# Substitutions in a minibinder against a DUF4412 protein

The target is a DUF4412 domain-containing protein from Actinomycetota. Its site is a surface of strands, bordered by a helix and loops, that mixes hydrophobic patches with charged side chains.

Target sequence: MNSSSPPFSAEQIRMGTPDGHTLDIVTTREGEVVDRRRTIYFDPDETSVSMRLAPLSDAGVLDAEAMEARTTWADLRDHAVYPEETTTVTEETIDTPLGSLACTRYDVASGETTLAYWFAATHPGMPVRSATLSDGVEVEVTTVVAISRTVAEGKS

Starting minibinder, 66 residues: MKSPAKQLYEASPYGPIEYLFREGMEDGIDAGIEFLENEDLSEYSENTQEFAKKYLKVLKRKKAEQ

Backbone model:
């Protein structure tokens, strides 16, 4: 079974994820917000990075206890590998909350569902947009709505 | 049958920690607890397994506090 090349190398993801790199992520289902979360990447080294994940309330305030974990850049790279026989790769410019972004789009057929991922070279790492399509309609959409930098006290 | 969101995270650079975190809260606390109790963690890295176990404990504590 042949697999696609990942959209970014581990080094590209590392260079795109400086200490304190923060993503706010929103998922909608049929136009309704069903999930809001924040992921903060911190204490990166050559091979790995720590993550702090927390849900956000409707007001954008963290409303639950944050979870922490550590992952590797290689792991992050390897999660964007799709079967070539079910995957179509195209180029598409989309309007996102981060601006108008030129993306490489992966469409992965999975039964009657298509999973679409938009990777922007200007934001190596997580797709800037992803969607689940049923009968050509985006029934669930996940969007990176903000990128910021959180100043951590981890230096001390 | 896996949900479309689960298939998306398993095959994407979101990584397993983002995946487990979302599945643990997407459909409410009861569904999250059920998911984490039934997910086969053996294919995940040690750090990811540790995260899943910690997260399950947090969800159960929150449920008990209701």
């Amino acid at each position: 079974m042949n697999s696609s090349s990942p959209p970014f190398s581990a080094e590209q993801i590392r260079m795109g994820t400086p200490d304190g790199h923060t993503l706010d992520i929103v998922t909608t289902r049929e136009g309704e917000v069903v999930d809001r979360r924040r992921t903060i990447y911190f204490d990166p080294d050559e091979t790995s990075v720590s993550m702090r994940l927390a849900p956000l309330s409707d007001a954008g305030v963290l409303d639950a206890e944050a979870m922490e974990a550590r992952t590797t850049w290689a792991d992050l790279r390897d999660h964007a590998v799709y079967p070539e026989e079910t995957t179509t790769v195209t180029e598409e410019t989309i309007d996102t909350p981060l601006g108008s972004l030129a993306c490489t789009r992966y469409d992965v057929a999975s039964g009657e569902t298509t999973l679409a991922y938009w990777f922007a070279a200007t934001h190596p790492g997580m797709p800037v947009r992803s969607a689940t399509l049923s009968d050509g309609v985006e029934v669930e959409v996940t969007t990176v709505v903000a990128i910021s930098r959180t100043v951590a006290e981890g230096k001390s | 049958m896996k949900s479309p969101a689960k298939q998306l995270y398993e095959a994407s650079p979101y990584g397993p920690i983002e995946y487990l975190f979302r599945e643990g809260m997407e459909d409410g606390i009861d569904a999250g607890i059920e998911f984490l109790e039934n997910e086969d963690l053996s294919e995940y890295s040690e750090n990811t397994q540790e995260f899943a176990k910690k997260y399950l404990k947090v969800l159960k504590r929150k449920k008990a506090e209701q």

All structures and outcomes here are computed, and none has been confirmed by experiment.

The binder presents helix 2 to the strands, flanked by helix 1, the connecting loop and helix 4. Each design adds substitutions to the working design, meaning the best so far, and is compared with it. Substitutions always refer to binder residues.

## The loop before helix 2

What P13Q+Y14S produces is essentially unaltered predicted binding. Binder P13 originally rests against target A80, F119, M126 and P127, while Y14 lies on M126 and P127 and hydrogen-bonds to target S130. Of the tyrosine's partners, S14 keeps only M126, but Q13 finds new ones, including target L76 and a hydrogen bond to the R77 backbone. Gains may offset losses, and the starting sequence remains the working design.

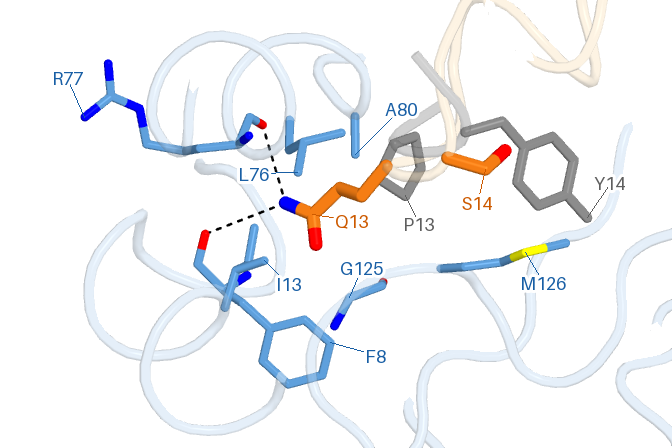
P13Q+Y14S near target L76, R77, A80 and M126, with old side chains in gray, new ones in orange and target residues in blue. Each close-up shows one of several predicted models, with close polar atoms joined by dashes; the description keeps to bonds found in a majority of the models.

P13A+Y14V is classed as neutral for predicted affinity. Binder A13 has no steady target contact, and V14 touches only target M126. Shedding both rings costs little in this background, which suggests that other parts of the interface can hold the pose. Neither substitution is kept.

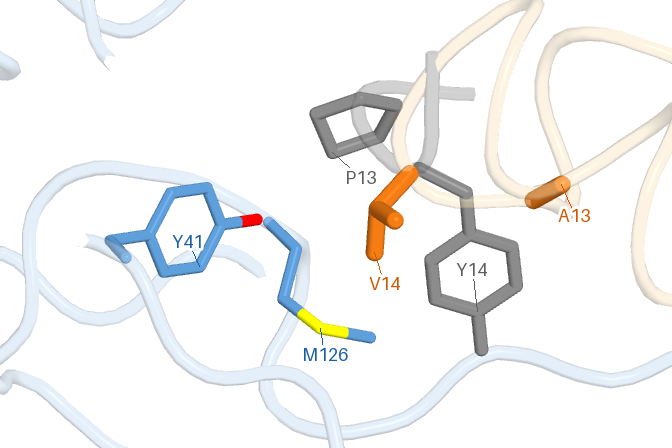
P13A+Y14V near target Y41 and M126, with the old binder laid onto the new pose.

## The end of helix 2 and the face of helix 4

In the computational screen, R22K is predicted to strengthen binding. Binder R22 touches target T27 and forms a salt bridge with E140, but also sits near the positive target R29. Lysine keeps T27 and E140, adds contact with target R37 and no longer crowds R29. Its smaller charged group plausibly preserves the attraction with less repulsion. R22K enters the working design.

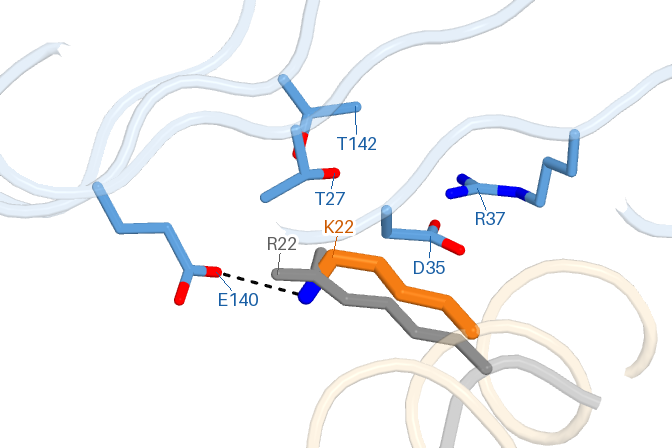
R22K among target T27, D35, R37, E140 and T142.

Put simply, E26I+Y55M is expected to make the binder stick more tightly. Binder E26, just past helix 2, pairs with target R29 but lies near the acidic D35 and E140. Isoleucine gives up the salt bridge and settles against target T27, R29, V34 and D35. On helix 4, M55 touches target M67 as the tyrosine did. Trading repulsion for nonpolar contact at 26 is a likely explanation, though neither substitution is tested alone. Both are carried forward.

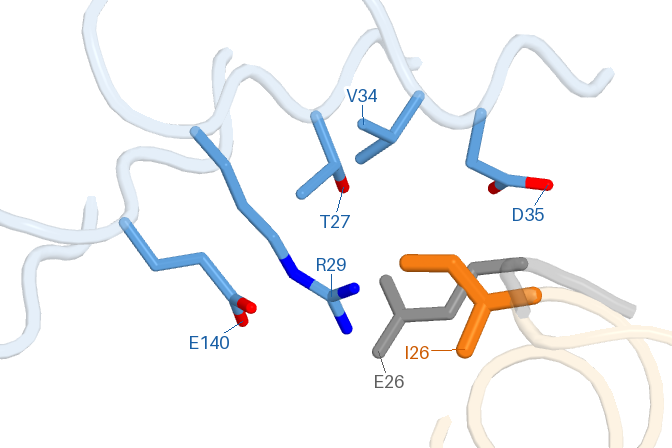
E26I beside target T27, R29, V34, D35 and E140.

Predicted affinity after M25R+M55L is improved. Binder M25 only grazes target P55 in the working design, whereas arginine reaches target D35 and forms a salt bridge. L55 maintains the contact with target M67, and elsewhere on helix 4, binder N47 gains a hydrogen bond to the target R70 backbone. The new charge pair may help, but the gain belongs to the two substitutions together, and both are kept.

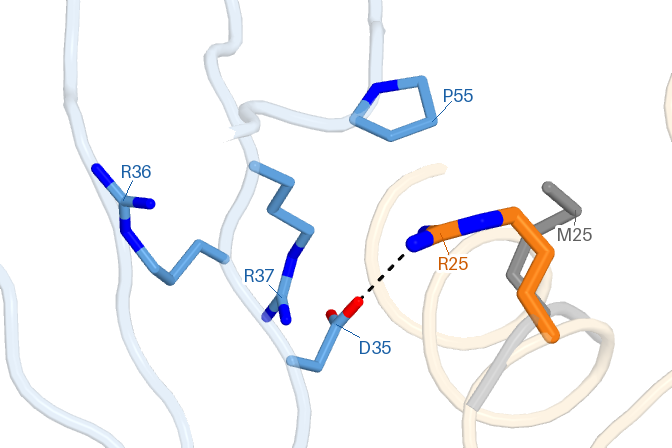
M25R near target D35, R36, R37 and P55.

## Around helix 1 and the interface rim

The computed effect of S12K on binding is neutral. Binder S12, in the loop after helix 1, only brushes target H79 and A80, and lysine does no more than brush H79. The added length and charge appear to find no partner, so the working design retains serine.

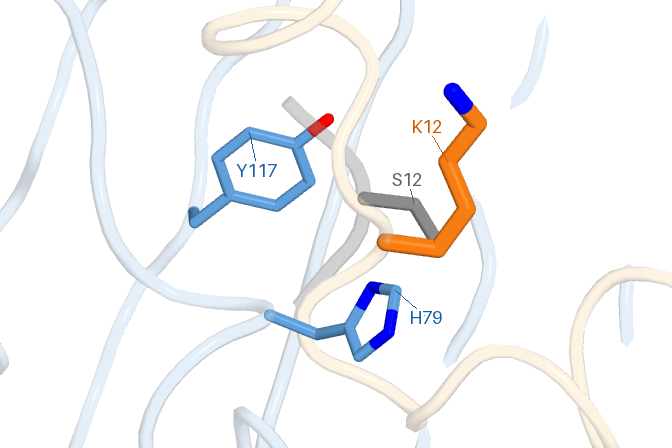
S12K near target H79 and Y117.

What Y9D+K54R produces is far weaker predicted binding. Beforehand, binder Y9 on helix 1 lightly touches target H79, and K54 on helix 4 skims target M67 and E68. The variant cannot be placed reliably on the target, and such faint contacts do not explain why. Both substitutions are dropped.

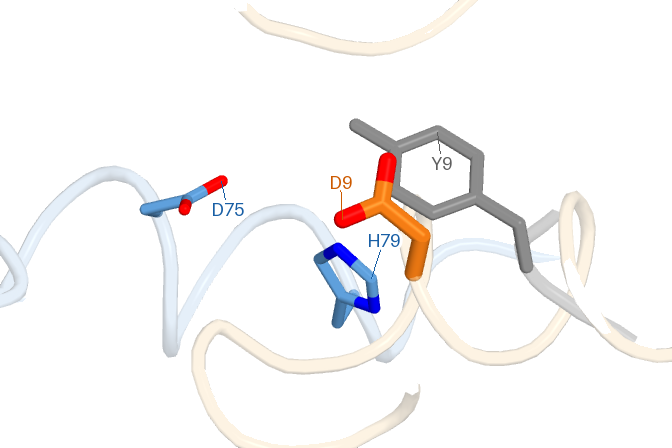
Y9D near target D75 and H79, with the variant laid onto the earlier design's pose.

## Along helix 2

F21Y+R25Y is classed as strongly affinity-reducing in the prediction. Binder F21 nestles among target R37, L53, A54, P55 and M67, but tyrosine retains only R37 and L53. Its hydroxyl may be hard to accommodate in this largely nonpolar patch. Y25 also forfeits the salt bridge to target D35 and has no steady partner. Either loss could matter, and the pair is discarded.

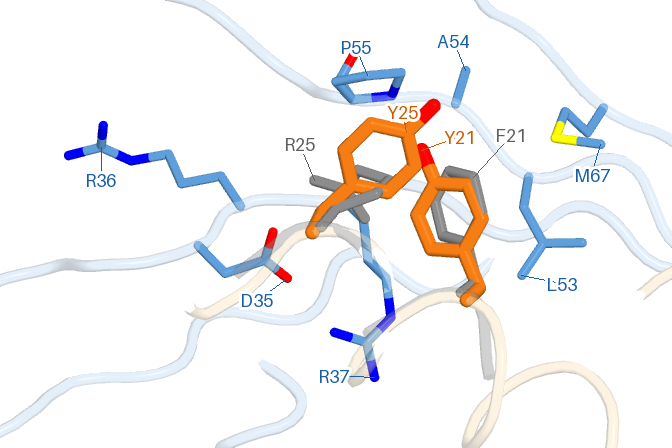
F21Y+R25Y among target D35, R37, L53, A54, P55 and M67.

In the screen, M1S+F21L is predicted to weaken binding sharply. Binder position 1 makes no lasting target contact as either residue. Leucine at 21 reaches only target L53, and binder K22 slips off target T27 and R37. The lost ring is the likelier cause, although it is not isolated: this patch seems to need a broad, flat side chain as well as a hydrophobic one. The working design is unchanged.

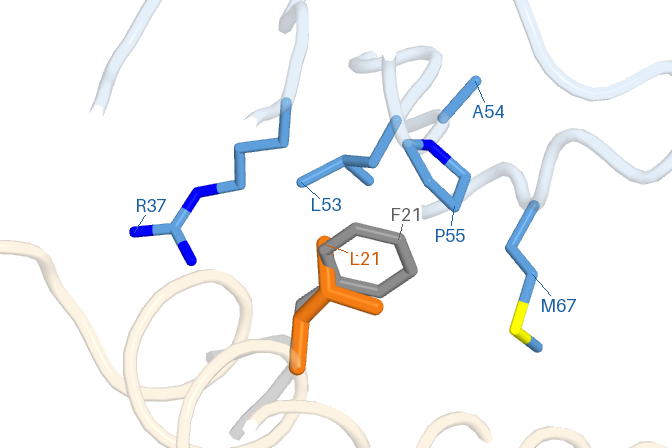
F21L beside target R37, L53, A54, P55 and M67.

Put simply, P16Q is expected to make the binder stick much less tightly. Binder P16, at the start of helix 2, rests against D75 and H79 on the target's helix. Glutamine keeps only H79, and the pose shifts, taking binder Y14 away from target P127. Proline's compact, rigid ring may set the angle at which helix 2 meets the site. P16 stays.

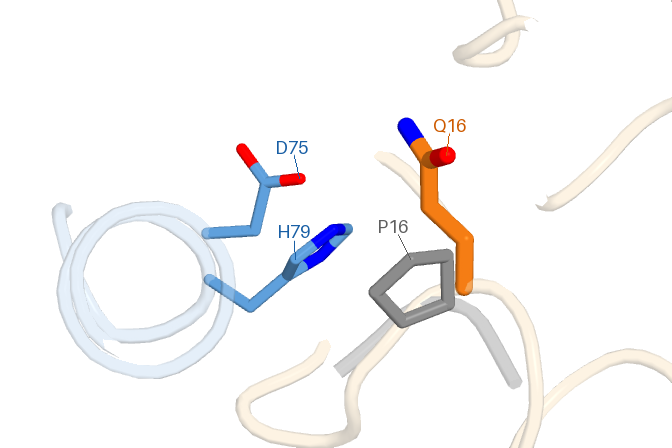
P16Q next to target D75 and H79.

Predicted affinity after P16E+I17M is greatly reduced. Glutamate, like glutamine, keeps target H79 and loses D75, whose negative charge may also repel it. Binder I17 spans target M51, L53 and A69, while the more flexible methionine touches only A69. Since replacing proline alone is already costly, the share due to I17M is unclear. Neither is kept.

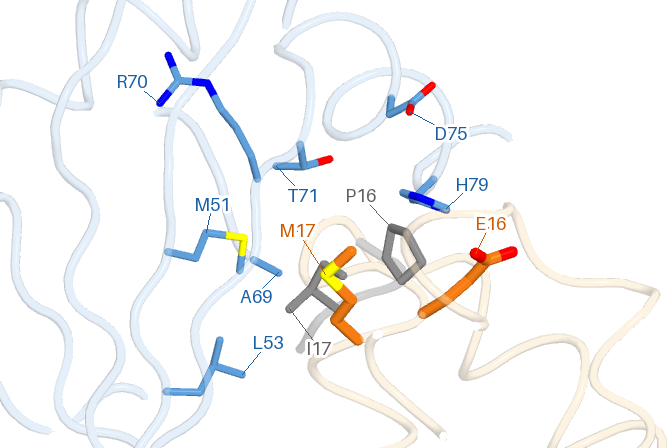
P16E+I17M near target M51, L53, A69, D75 and H79.

The computed effect of E18S is highly unfavorable for binding. Binder E18 forms a salt bridge with target R37, hydrogen-bonds to T39 and lies against L53. With serine, no dependable pose emerges. A short, uncharged side chain presumably cannot replace those interactions, which points to E18 as an anchor. The glutamate is retained.

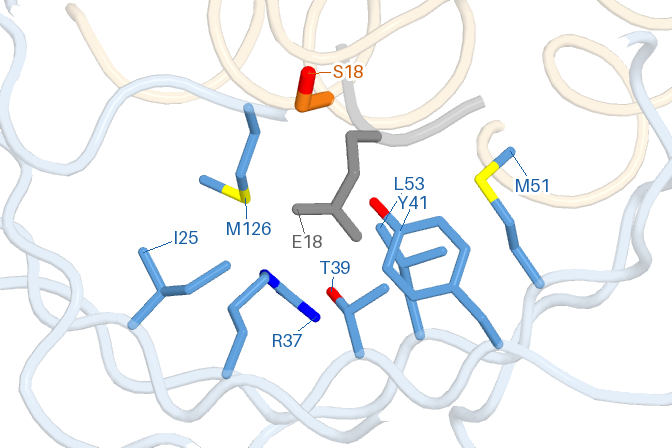
E18S among target R37, T39, Y41, M51 and L53.

## Helix 1 and the loops flanking helix 2

What P13Y+Y14T produces is much weaker predicted binding. In the working design, binder P13 touches target Y117 and P127, while Y14 covers M126, P127, S130 and T142. Y13 instead hydrogen-bonds to target T142, and T14 keeps only M126. Binder P16 and K22 lose contacts too. The earlier loop pairs also remove Y14 and are tolerated, so bulk at 13 may be responsible, though the background now differs. The pair is not adopted.

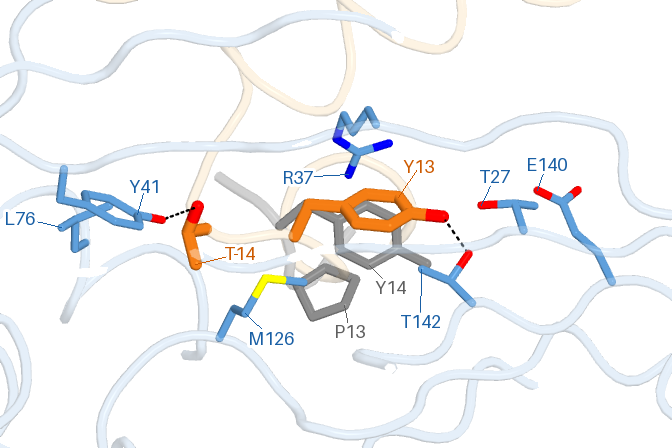
P13Y+Y14T near target Y41, M126, E140 and T142, with the old binder laid onto the new pose.

A11L+I26M is classed as a large loss in predicted affinity. Binder A11 only grazes target H79 and Y82, whereas I26 fits against target T27, R29, V34 and D35. The variant has no trustworthy placement from which to read new contacts. Extra bulk at 11 or loss of the branched shape at 26 could contribute, and both substitutions are set aside.

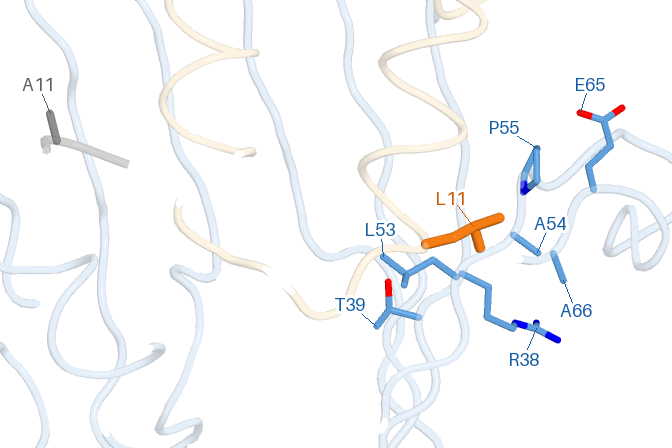
A11L with target T39, L53, P55 and E65, the variant laid onto the earlier design's pose.

In the screen, A11S is predicted to weaken binding greatly. Serine exchanges alanine's faint contacts with target H79 and Y82 for an equally faint one with Y117. Farther away, binder E18 sits less closely against target T39, and K22 leaves target T27. The local contacts do not account for so large an effect. A11 stays.

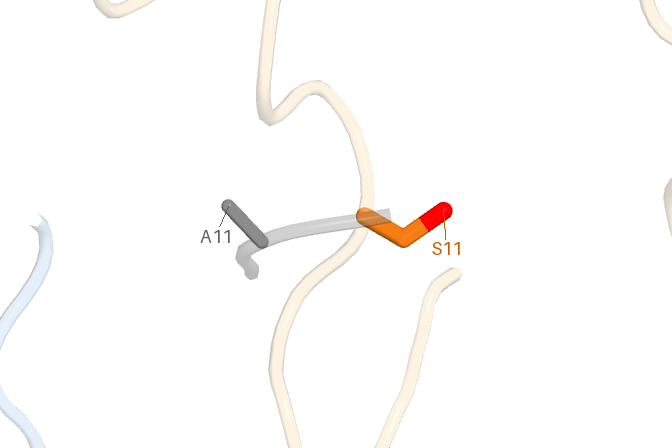
A11S, with the old binder laid onto the new pose and no target residue close enough to draw.

Put simply, Y9L is expected to make the binder hold far less tightly. Binder Y9 scarcely meets target H79, yet leucine leaves the complex without a reliable pose, as does the design containing Y9D. The tyrosine may support the binder's own structure, an inference that its target contacts cannot settle. Y9 is retained.

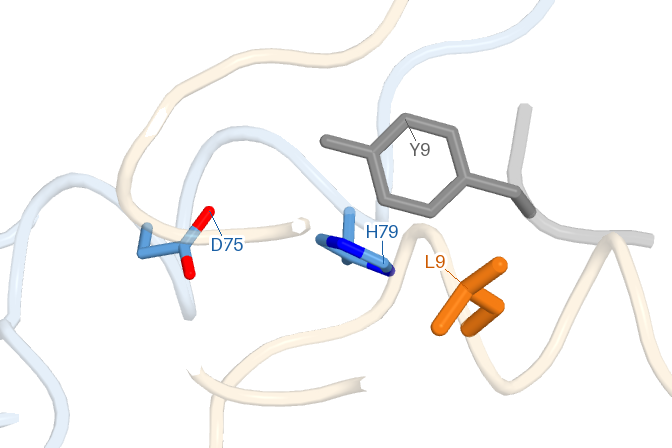
Y9L near target D75 and H79, with the variant laid onto the earlier design's pose.

## Helix 2 opposite target D35

Predicted affinity after R25A is sharply reduced. Alanine loses the salt bridge with target D35 and merely brushes target V61. Because binder L55 is unchanged, this design isolates the arginine and supports the inference that its long, positive side chain matters here. R25 stays.

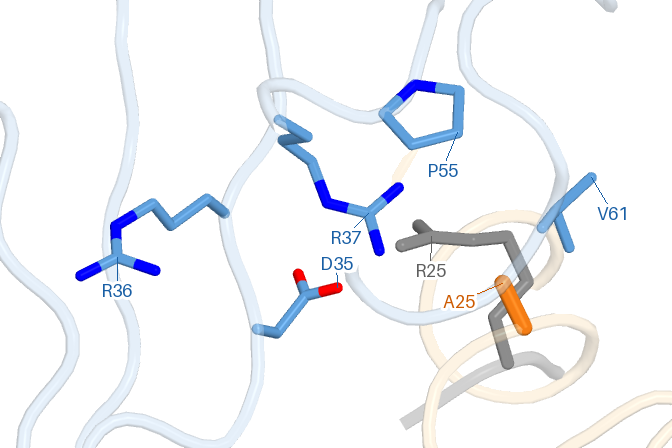
R25A near target D35, R36, R37, P55 and V61.

## The whole interface

The best design is R22K+M25R+E26I+Y55L relative to the start. It is predicted to bind far better than the starting minibinder, and its interface is modelled with confidence.

Final sequence: MKSPAKQLYEASPYGPIEYLFKEGRIDGIDAGIEFLENEDLSEYSENTQEFAKKLLKVLKRKKAEQ

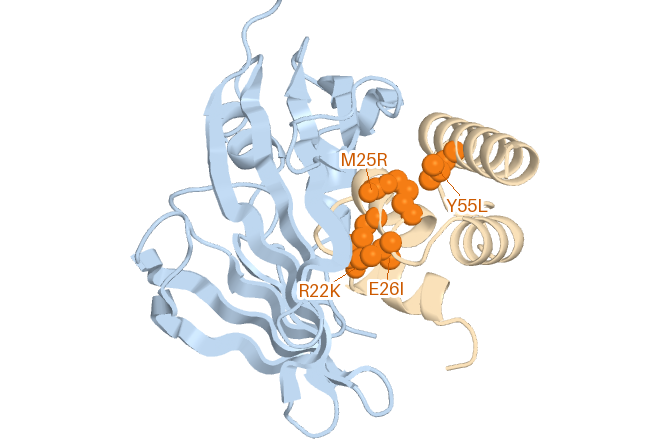
The final complex, with the target in pale blue, the binder in pale orange and side chains that differ from the start as orange spheres.

The predictions favor an interface carried by binder helix 2. They prefer a rigid proline at 16 against target D75 and H79, and a glutamate at 18 reaching target R37 and T39. Branched I17 and aromatic F21 cover the nonpolar patch around target L53, although their evidence comes from paired substitutions. Helix 4 adds hydrophobic support, with binder F51 and L55 on target M67.

At the charged end of the site, the predictions favor lysine at binder 22 for target E140, arginine at 25 for target D35, and an uncharged, branched isoleucine at 26. Like-charged neighbors deserve attention even when a salt bridge is present.

The predictions argue against shortening E18 or R25, replacing P16, or exchanging F21 for leucine or tyrosine. The loop at 13 and 14 tolerates some variation in the starting background, but the later pair with tyrosine at 13 fares poorly. Binder Y9 and A11 are also best preserved, since changing either is predicted to be costly despite their slight contact with the target.